# Fitting a nanobody to a surface of rings and charges

How do you cover a surface where oily side chains sit beside charged ones? Burying a nonpolar group is usually favorable, but burying a charge strips away its water, a cost that new interactions must repay. Our target, an ankyrin repeat domain-containing protein from Dickeya fangzhongdai, poses this problem across a patch of loops and helices.

Target sequence: MRENNSDEFISWLVFNASYSESKDYIVGIDINRVNSEGKNALFYADYDKSKLLIECGIDVNKVDIDGNNALYRANYDKALLLIKNGINVNQINRDGENALFVSDYRTSVLLIEYGVNINQVDVYGRNSLFSCDHKKGMFLIEKGIDTKQKNILFGEMALDVFYYKSKCEIF

The binder is a nanobody of 117 residues, with three binding loops, CDR1 to CDR3, on a supporting framework.

Starting sequence: QVQLVESGGGLVQAGDSLRLSCAASGRLLSVTSLGWFRQAPGKERERVASINFLRGSIDYADSVKGRFTISRDNAKRTLYLQMNTLKPEDTAVYYCAASVPRRKPYWGQGTQVTVSS

Here is the predicted structure of the unmutated complex.
């Protein structure tokens, strides 16, 4: 094949979007083109490129084939940019997760400030306390996450899973 | 690379017994719970029996209490389900599952149990 359309187009757009002249190249291009995963360029762009893409009319709320928007993989700075430009803070993916399930500590603080549902429950009956590191989990507990949430399959309680991770049985 | 493989299913008569096995292979798992689930045609998957290591408890569905026993052999990395006094209502695909921190549960591929009257 002479050219990989989906992935190479998005890579080119992300690479060129950081260039101040790229607005002229975007005219007449479908900036919202998606790859095989249903992702537009905003999913991959760093902060500066995301700012340019948003100024050029990219769909901030594009949802990929897994039900994620661009917030799910955003670092702190990009997450703030996206939120200020109208991204859905409470998008729910195919697994029933919002972005709080996958965010690092710093980004989690931001998400809660801007109204993410701290008690979102995924398709397994788990809130984000089931899968976070110690620092994020202590923060979530301080902010009132439901420590007694039980998952559907085994009835395990969020607080038990958080505190007893090192006491698992070997199987 | 972790794999759970069920065995011991089959076609039996009402009143018979079966023992299901679920053998783990590959990397050792740090589990919070182990359990057996079943799904009959047209029904939702349901928990049959489980071991919760965080609380040290064993739970059974009401429909199997007194007839089914969950157990394990750590040396063989195997979970068992002893099923006594089988009824046609126990007909289902039986799955084993392992709950692991920070991951989706591990599931076996299932083994069919068919109980004829």
């Amino acid at each position: 094949m002479r050219e990989n359309n989906s992935d190479e187009f998005i890579s080119w757009l992300v690479f060129n979007a950081s260039y101040s002249e790229s607005k002229d190249y975007i005219v007449g291009i479908d900036i919202n083109r998606v790859n095989s995963e249903g992702k537009n360029a905003l999913f991959y762009a760093d902060y500066d490129k995301s700012k340019l893409l948003i100024e050029c009319g990219i769909d901030v709320n594009k949802v990929d084939i897994d039900g994620n928007n661009a917030l799910y993989r955003a670092n702190y700075d990009k997450a703030l940019l996206l939120i200020k430009n109208g991204i859905n803070v409470n998008q729910i993916n195919r697994d029933g997760e919002n972005a709080l399930f996958v965010s690092d500590y710093r980004t989690s603080v931001l998400l809660i400030e801007y109204g993410v549902n701290i008690n979102q429950v995924d398709v397994y009956g788990r809130n984000s306390l089931f899968s976070c590191d110690h620092k994020k989990g202590m923060f979530l507990i301080e902010k009132g996450i439901d420590t007694k949430q039980k998952n559907i399959l085994f009835g395990e309680m969020a607080l038990d899973v958080f505190y007893y991770k090192s006491k698992c049985e070997i199987f | 690379q972790v794999q759970l493989v069920e065995s011991g299913g089959g076609l039996v008569q009402a009143g018979d017994s079966l023992r299901l096995s679920c053998a783990a292979s590959g990397r050792l798992l740090s589990v919070t719970s182990l359990g057996w689930f079943r799904q009959a045609p047209g029904k939702e998957r349901e928990r049959v029996a489980s071991i919760n290591f965080l609380r040290g408890s064993i739970d059974y569905a009401d429909s199997v209490k007194g007839r089914f026993t969950i157990s394990r052999d750590n040396a063989k990395r195997t979970l068992y389900l002893q099923m006594n006094t089988l009824k046609p209502e126990d007909t289902a695909v039986y799955y084993c599952a392992a709950s692991v921190p920070r991951r989706k549960p591990y599931w076996g591929q299932g083994t069919q149990v068919t109980v004829s009257s």

Numbering runs sequentially along each chain and follows no antibody scheme. Every structure here, and every gain, loss or tie in binding, is computed rather than measured. Each design is made from the best so far, called the working design, and compared with it.

## 1. T32H + S33E

If T32H + S33E were the only difference from the starting design, would binding stay the same?

Result: No, it is predicted to fall sharply. In the starting CDR1, Thr32 and Ser33 both hydrogen-bond to target Glu156. With the replacements, the binder has no reliable placement. Crowding and repulsion between carboxylates are plausible causes, though we cannot separate them. We keep the starting design.

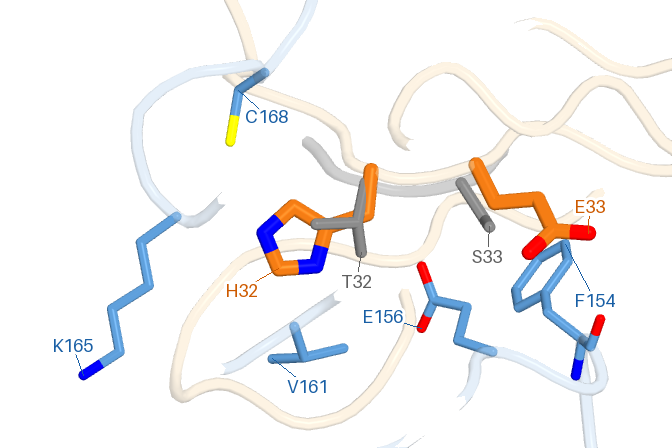
S33E and T32H, with old side chains in gray, new ones in orange, and target residues including Phe154, Glu156 and Val161 in blue. Each close-up shows one of several predicted models, with close polar atoms joined by dashes; only those that persist from model to model count as bonds in the text.

## 2. L34I + L54P + K104P

What happens to binding if we go with L34I + L54P + K104P?

Result: Predicted binding improves. Ile34 in CDR1 still meets target Phe171, and Pro104 in CDR3 still meets target Tyr124. Pro54 in CDR2 keeps target Asp160 and Tyr164 but gives up Val161. Meanwhile, target Glu169 leaves binder Val31 and Phe53 for Leu29 and a salt bridge with Arg27.

The prolines may help by stiffening their loops, but no replacement can take the credit alone. All three enter the working design.

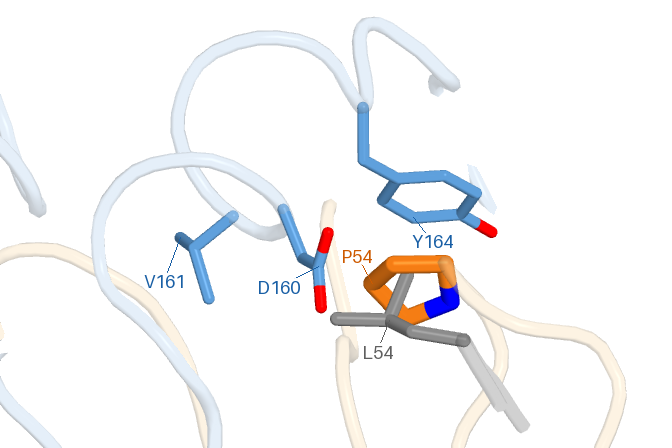
L54P beside target Asp160, Val161 and Tyr164.

## 3. R102G

Does R102G bring about stronger binding than the working design has?

Result: Yes, stronger binding is predicted. Arg102 in CDR3 rests against target Ser131 and hydrogen-bonds to its backbone, whereas glycine only grazes Ser131 and Arg126. Yet binder Pro101 gains contact with target Val161, so glycine's backbone freedom may let the loop settle more comfortably. We carry Gly102 forward.

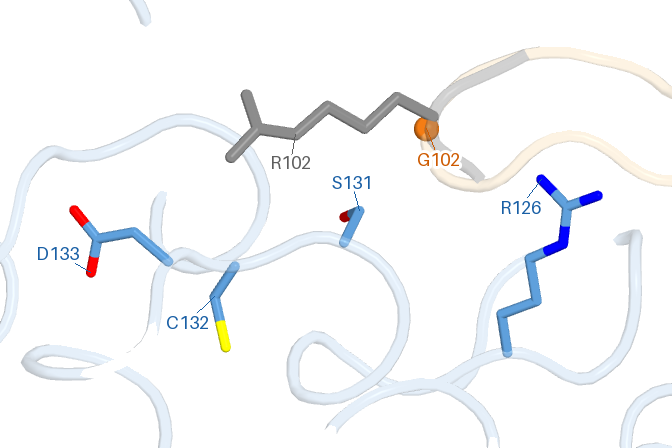
R102G near target Arg126, Ser131, Cys132 and Asp133.

## 4. S33T + R103K + P105V

Suppose the working design acquires S33T + R103K + P105V. Which way does binding move?

Result: Steeply downward, by prediction. Binder Thr33 preserves serine's hydrogen bonds to target Glu156, and in CDR3, Lys103 preserves the backbone bond to target Arg126. Binder Val105 keeps target Leu153 but loses proline's contact with Tyr124, while CDR1 shifts along the target's C-terminal tail. The lost ring contact may matter, as may threonine's extra methyl group. None of these replacements stays.

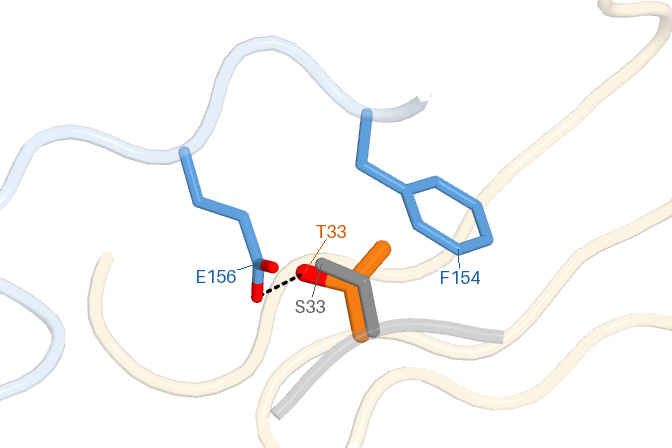
S33T beside target Phe154 and Glu156.

## 5. S33V

How would you classify binding after S33V: increased, decreased or unchanged?

Result: Greatly decreased, in the prediction. Like serine, binder Val33 lies against target Phe154 and Glu156, but the side-chain and backbone hydrogen bonds to Glu156 disappear. A new contact between binder Ala97 and target Phe154 does not compensate. The likely cost is covering a carboxylate while removing its partners. Ser33 stays.

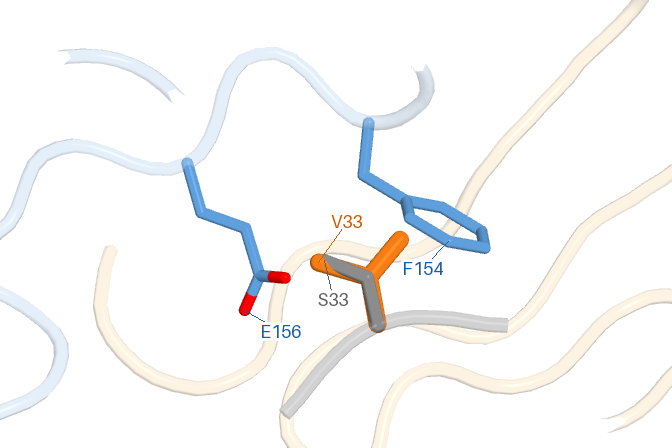
S33V with target Phe154 and Glu156.

## 6. S30D

If S30D were the only change to the working design, would binding remain the same?

Result: Yes, predicted binding is about the same. Ser30 in CDR1 shares a backbone-to-backbone hydrogen bond with target Glu169, while aspartate merely brushes target Lys167 and Cys168. That bond to the tail seems to contribute little. We keep Ser30.

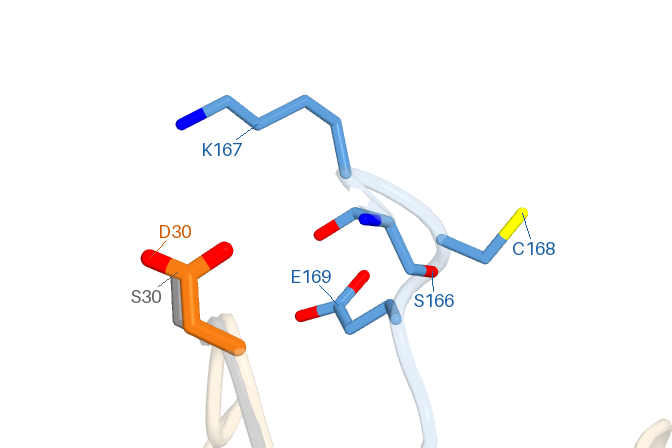
S30D near target Ser166, Lys167, Cys168 and Glu169.

## 7. S57T

What happens to binding with S57T?

Result: Very little; computed binding is roughly unchanged. Neither serine nor threonine at this CDR2 position makes lasting contact with the target, so the added methyl group presumably has nothing to engage. The working design stands.

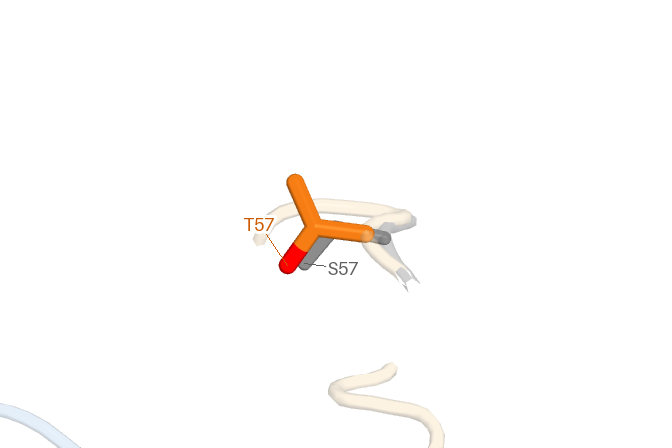
S57T, with no target residue close enough to be drawn.

## 8. L28Y + S33D + P104A

Does L28Y + S33D + P104A strengthen binding?

Result: No, predicted binding weakens greatly. Beforehand, binder Leu28 meets target Phe171, binder Ser33 bonds to target Glu156, and binder Pro104 leans on target Tyr124. Afterward, no dependable arrangement of the complex emerges. As in design 1, an acid beside Glu156 is a natural suspect, although the other replacements may contribute. We discard all three.

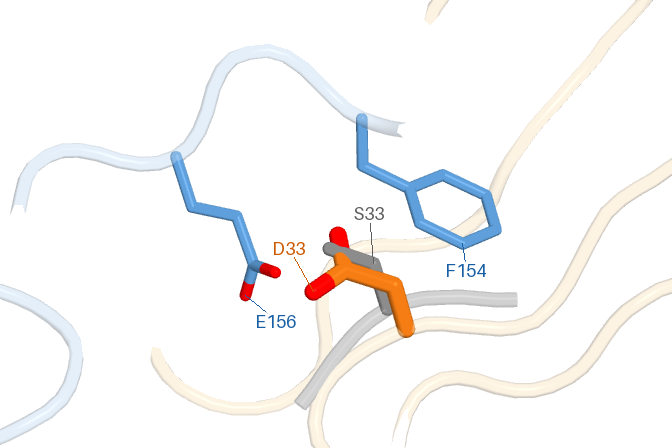
S33D next to target Phe154 and Glu156.

## 9. L28D + S99T

Imagine the working design takes on L28D + S99T. Where does binding go?

Result: Probably nowhere; the prediction stays about flat. In CDR3, Thr99 retains serine's hydroxyl, its bond to target Glu156 and its contact with Phe154. In CDR1, position 28 moves from target Phe171 to Ile170, and binder Leu29 takes over the backbone bond to Phe171. Such tail contacts appear interchangeable. Neither replacement is kept.

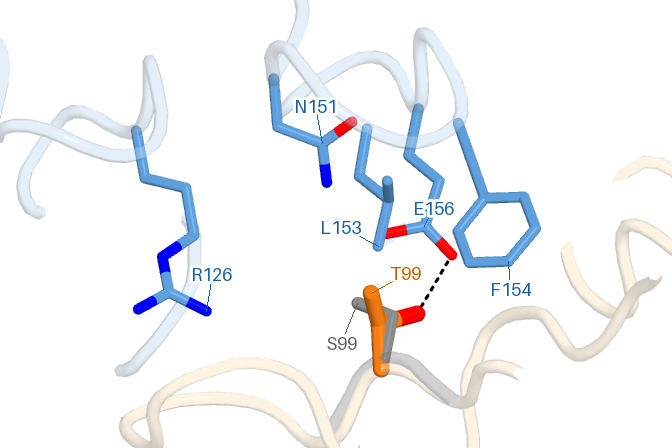
S99T among target Arg126, Asn151, Leu153, Phe154 and Glu156.

## 10. T32V

Is binding increased, decreased or unchanged by T32V?

Result: Decreased, as modelled. Binder Thr32 hydrogen-bonds to target Glu156 and touches Tyr164. Valine has nearly the same shape, with a methyl in place of the hydroxyl, and sits against target Glu156 and Val161 without that bond. This suggests that the hydroxyl matters here too. We retain Thr32.

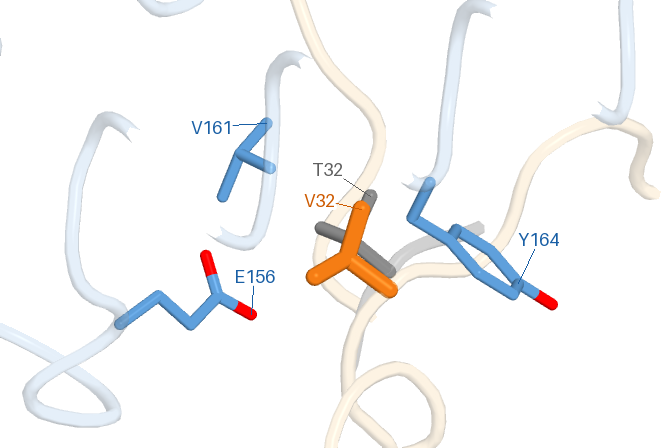
T32V beside target Glu156, Val161 and Tyr164.

## 11. L29V + I34V + R55Y

With L29V + I34V + R55Y as the only difference, would binding hold steady?

Result: No, a large drop is predicted. In CDR1, Val29 takes over Leu28's contacts with target Phe171, and Val34 still touches that ring. In CDR2, Tyr55 trades arginine's salt bridge with target Asp160 for a hydrogen bond. Losing the charge pair is a plausible cause, but it is not isolated here. The working design is unchanged.

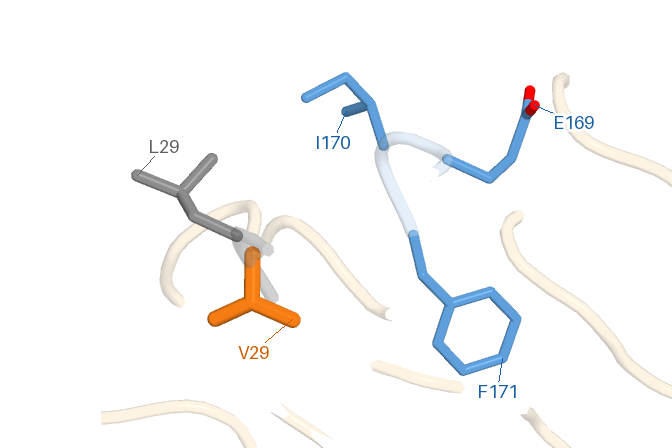
L29V alongside target Glu169, Ile170 and Phe171.

## 12. I34D + P105W

What becomes of binding if we take I34D + P105W?

Result: It is predicted to improve. Binder Trp105 keeps proline's contacts with target Tyr124 and Leu153 and extends to Arg126 and Asn151. Binder Ser99 also gains a hydrogen bond to target Arg126. Binder Asp34 gives up isoleucine's contact with target Phe171 and only skims Phe154.

The broad indole ring seems the likelier source of the gain, though neither replacement is tested alone. Both join the working design.

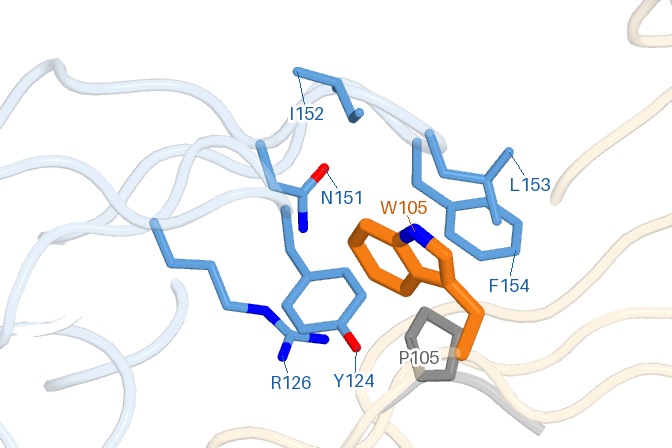
P105W among target residues including Tyr124, Arg126, Asn151 and Leu153.

## 13. V31S + T32S + G102S

Does V31S + T32S + G102S give stronger binding than the working design?

Result: No, modelled binding weakens. Binder Ser31 gains a backbone hydrogen bond to target Tyr164, Ser32 keeps threonine's contacts, and Ser102, like glycine, hardly reaches the target. Elsewhere, binder Ser99 loses its bond to target Arg126. That loss may contribute, but contacts at the replaced positions do not explain the decline. We keep none of the three.

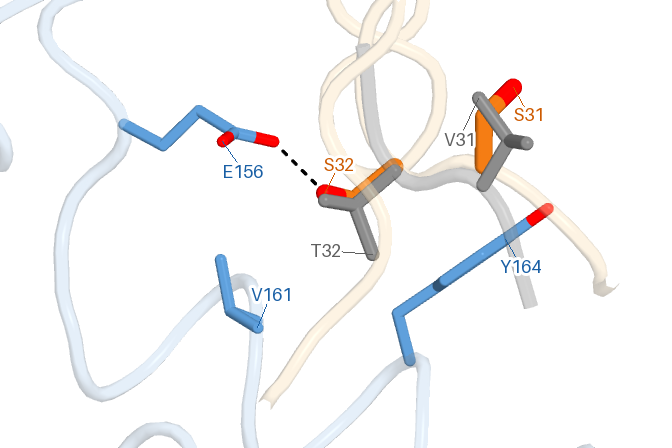
T32S and V31S near target Glu156, Val161 and Tyr164.

## 14. W105R

If the working design acquires W105R, in which direction does binding move?

Result: Far downward, according to the prediction. Binder Trp105 spreads over target Tyr124, Arg126, Asn151 and Leu153; with arginine, the binder's placement becomes uncertain. The replacement removes a broad ring and would bring positive charge near target Arg126, and either could hurt. Trp105 stays.

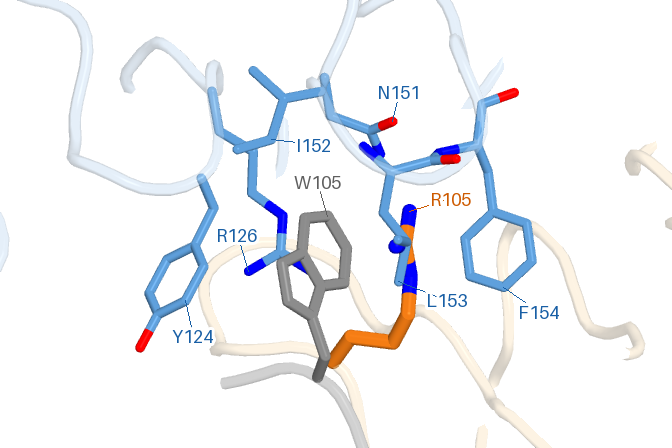
W105R laid onto the earlier design's pose, near target Tyr124, Arg126, Asn151 and Leu153.

## 15. S33M + P54S + S99D

Which describes binding after S33M + P54S + S99D: increased, decreased or unchanged?

Result: Decreased, and by a wide predicted margin. In the working design, Ser33 and Ser99 bond to target Glu156, while Pro54 rests on target Asp160 and Tyr164. The variant yields no trustworthy complex. Methionine removes a hydroxyl and aspartate swaps another for a negative charge, which probably suits Glu156 poorly, while losing proline may loosen CDR2. We set all three aside.

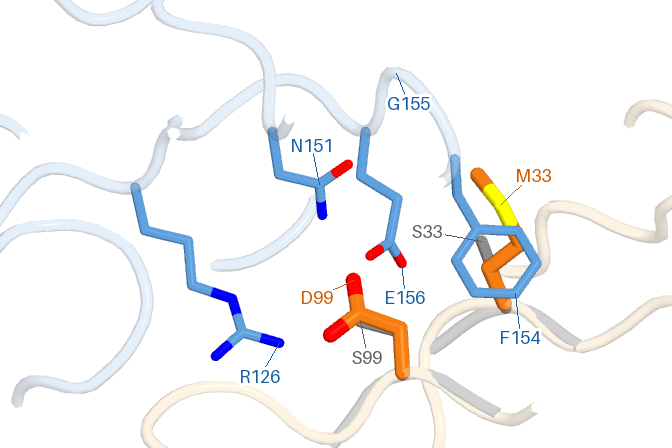
S99D and S33M laid onto the earlier design's pose, near target Arg126, Phe154 and Glu156.

## What does this target want from a binder?

The best overall is design 12, which differs from the start by L34D + L54P + R102G + K104P + P105W. Its predicted binding is far better than the starting design's, with moderate confidence in the modelled interface.

Final sequence: QVQLVESGGGLVQAGDSLRLSCAASGRLLSVTSDGWFRQAPGKERERVASINFPRGSIDYADSVKGRFTISRDNAKRTLYLQMNTLKPEDTAVYYCAASVPGRPWYWGQGTQVTVSS

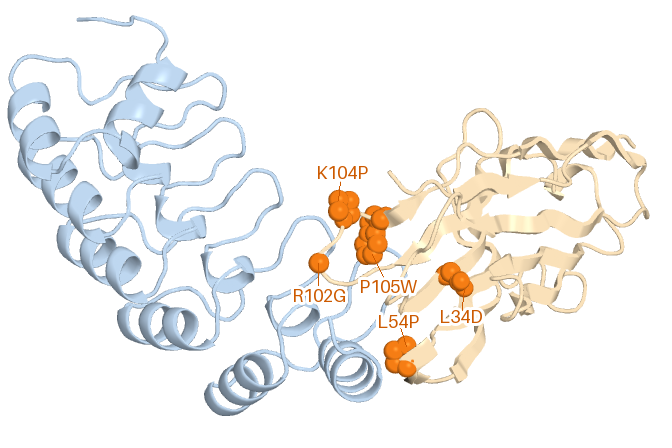
The final complex, with the target in pale blue, the binder in pale orange, and side chains that differ from the start as orange spheres.

Above all, the predictions favor small hydroxyl side chains around target Glu156: binder Thr32, Ser33 and Ser99, with threonine apparently tolerated at 99. Next to this polar cluster, they favor nonpolar cover. Binder Phe37 and Trp107 meet target Leu153, with Phe37 also reaching Phe154, though neither framework position is varied. Binder Pro104 and the large aromatic Trp105 cover target Tyr124.

In CDR2, the favored design sets Pro54 against target Asp160 and Tyr164 and pairs Arg55 with Asp160. In CDR3, glycine is preferred to arginine at 102, while the nearby backbone bonds to target Arg126. Binder positions 30 and 57 tolerate the replacements tried, and contacts with the target's tail seem negotiable.

The predictions argue most directly against valine at binder position 32 or 33 and arginine at 105. Less directly, since the evidence comes from combined replacements, they discourage acidic or bulky side chains beside target Glu156 and the loss of the positive charge facing target Asp160.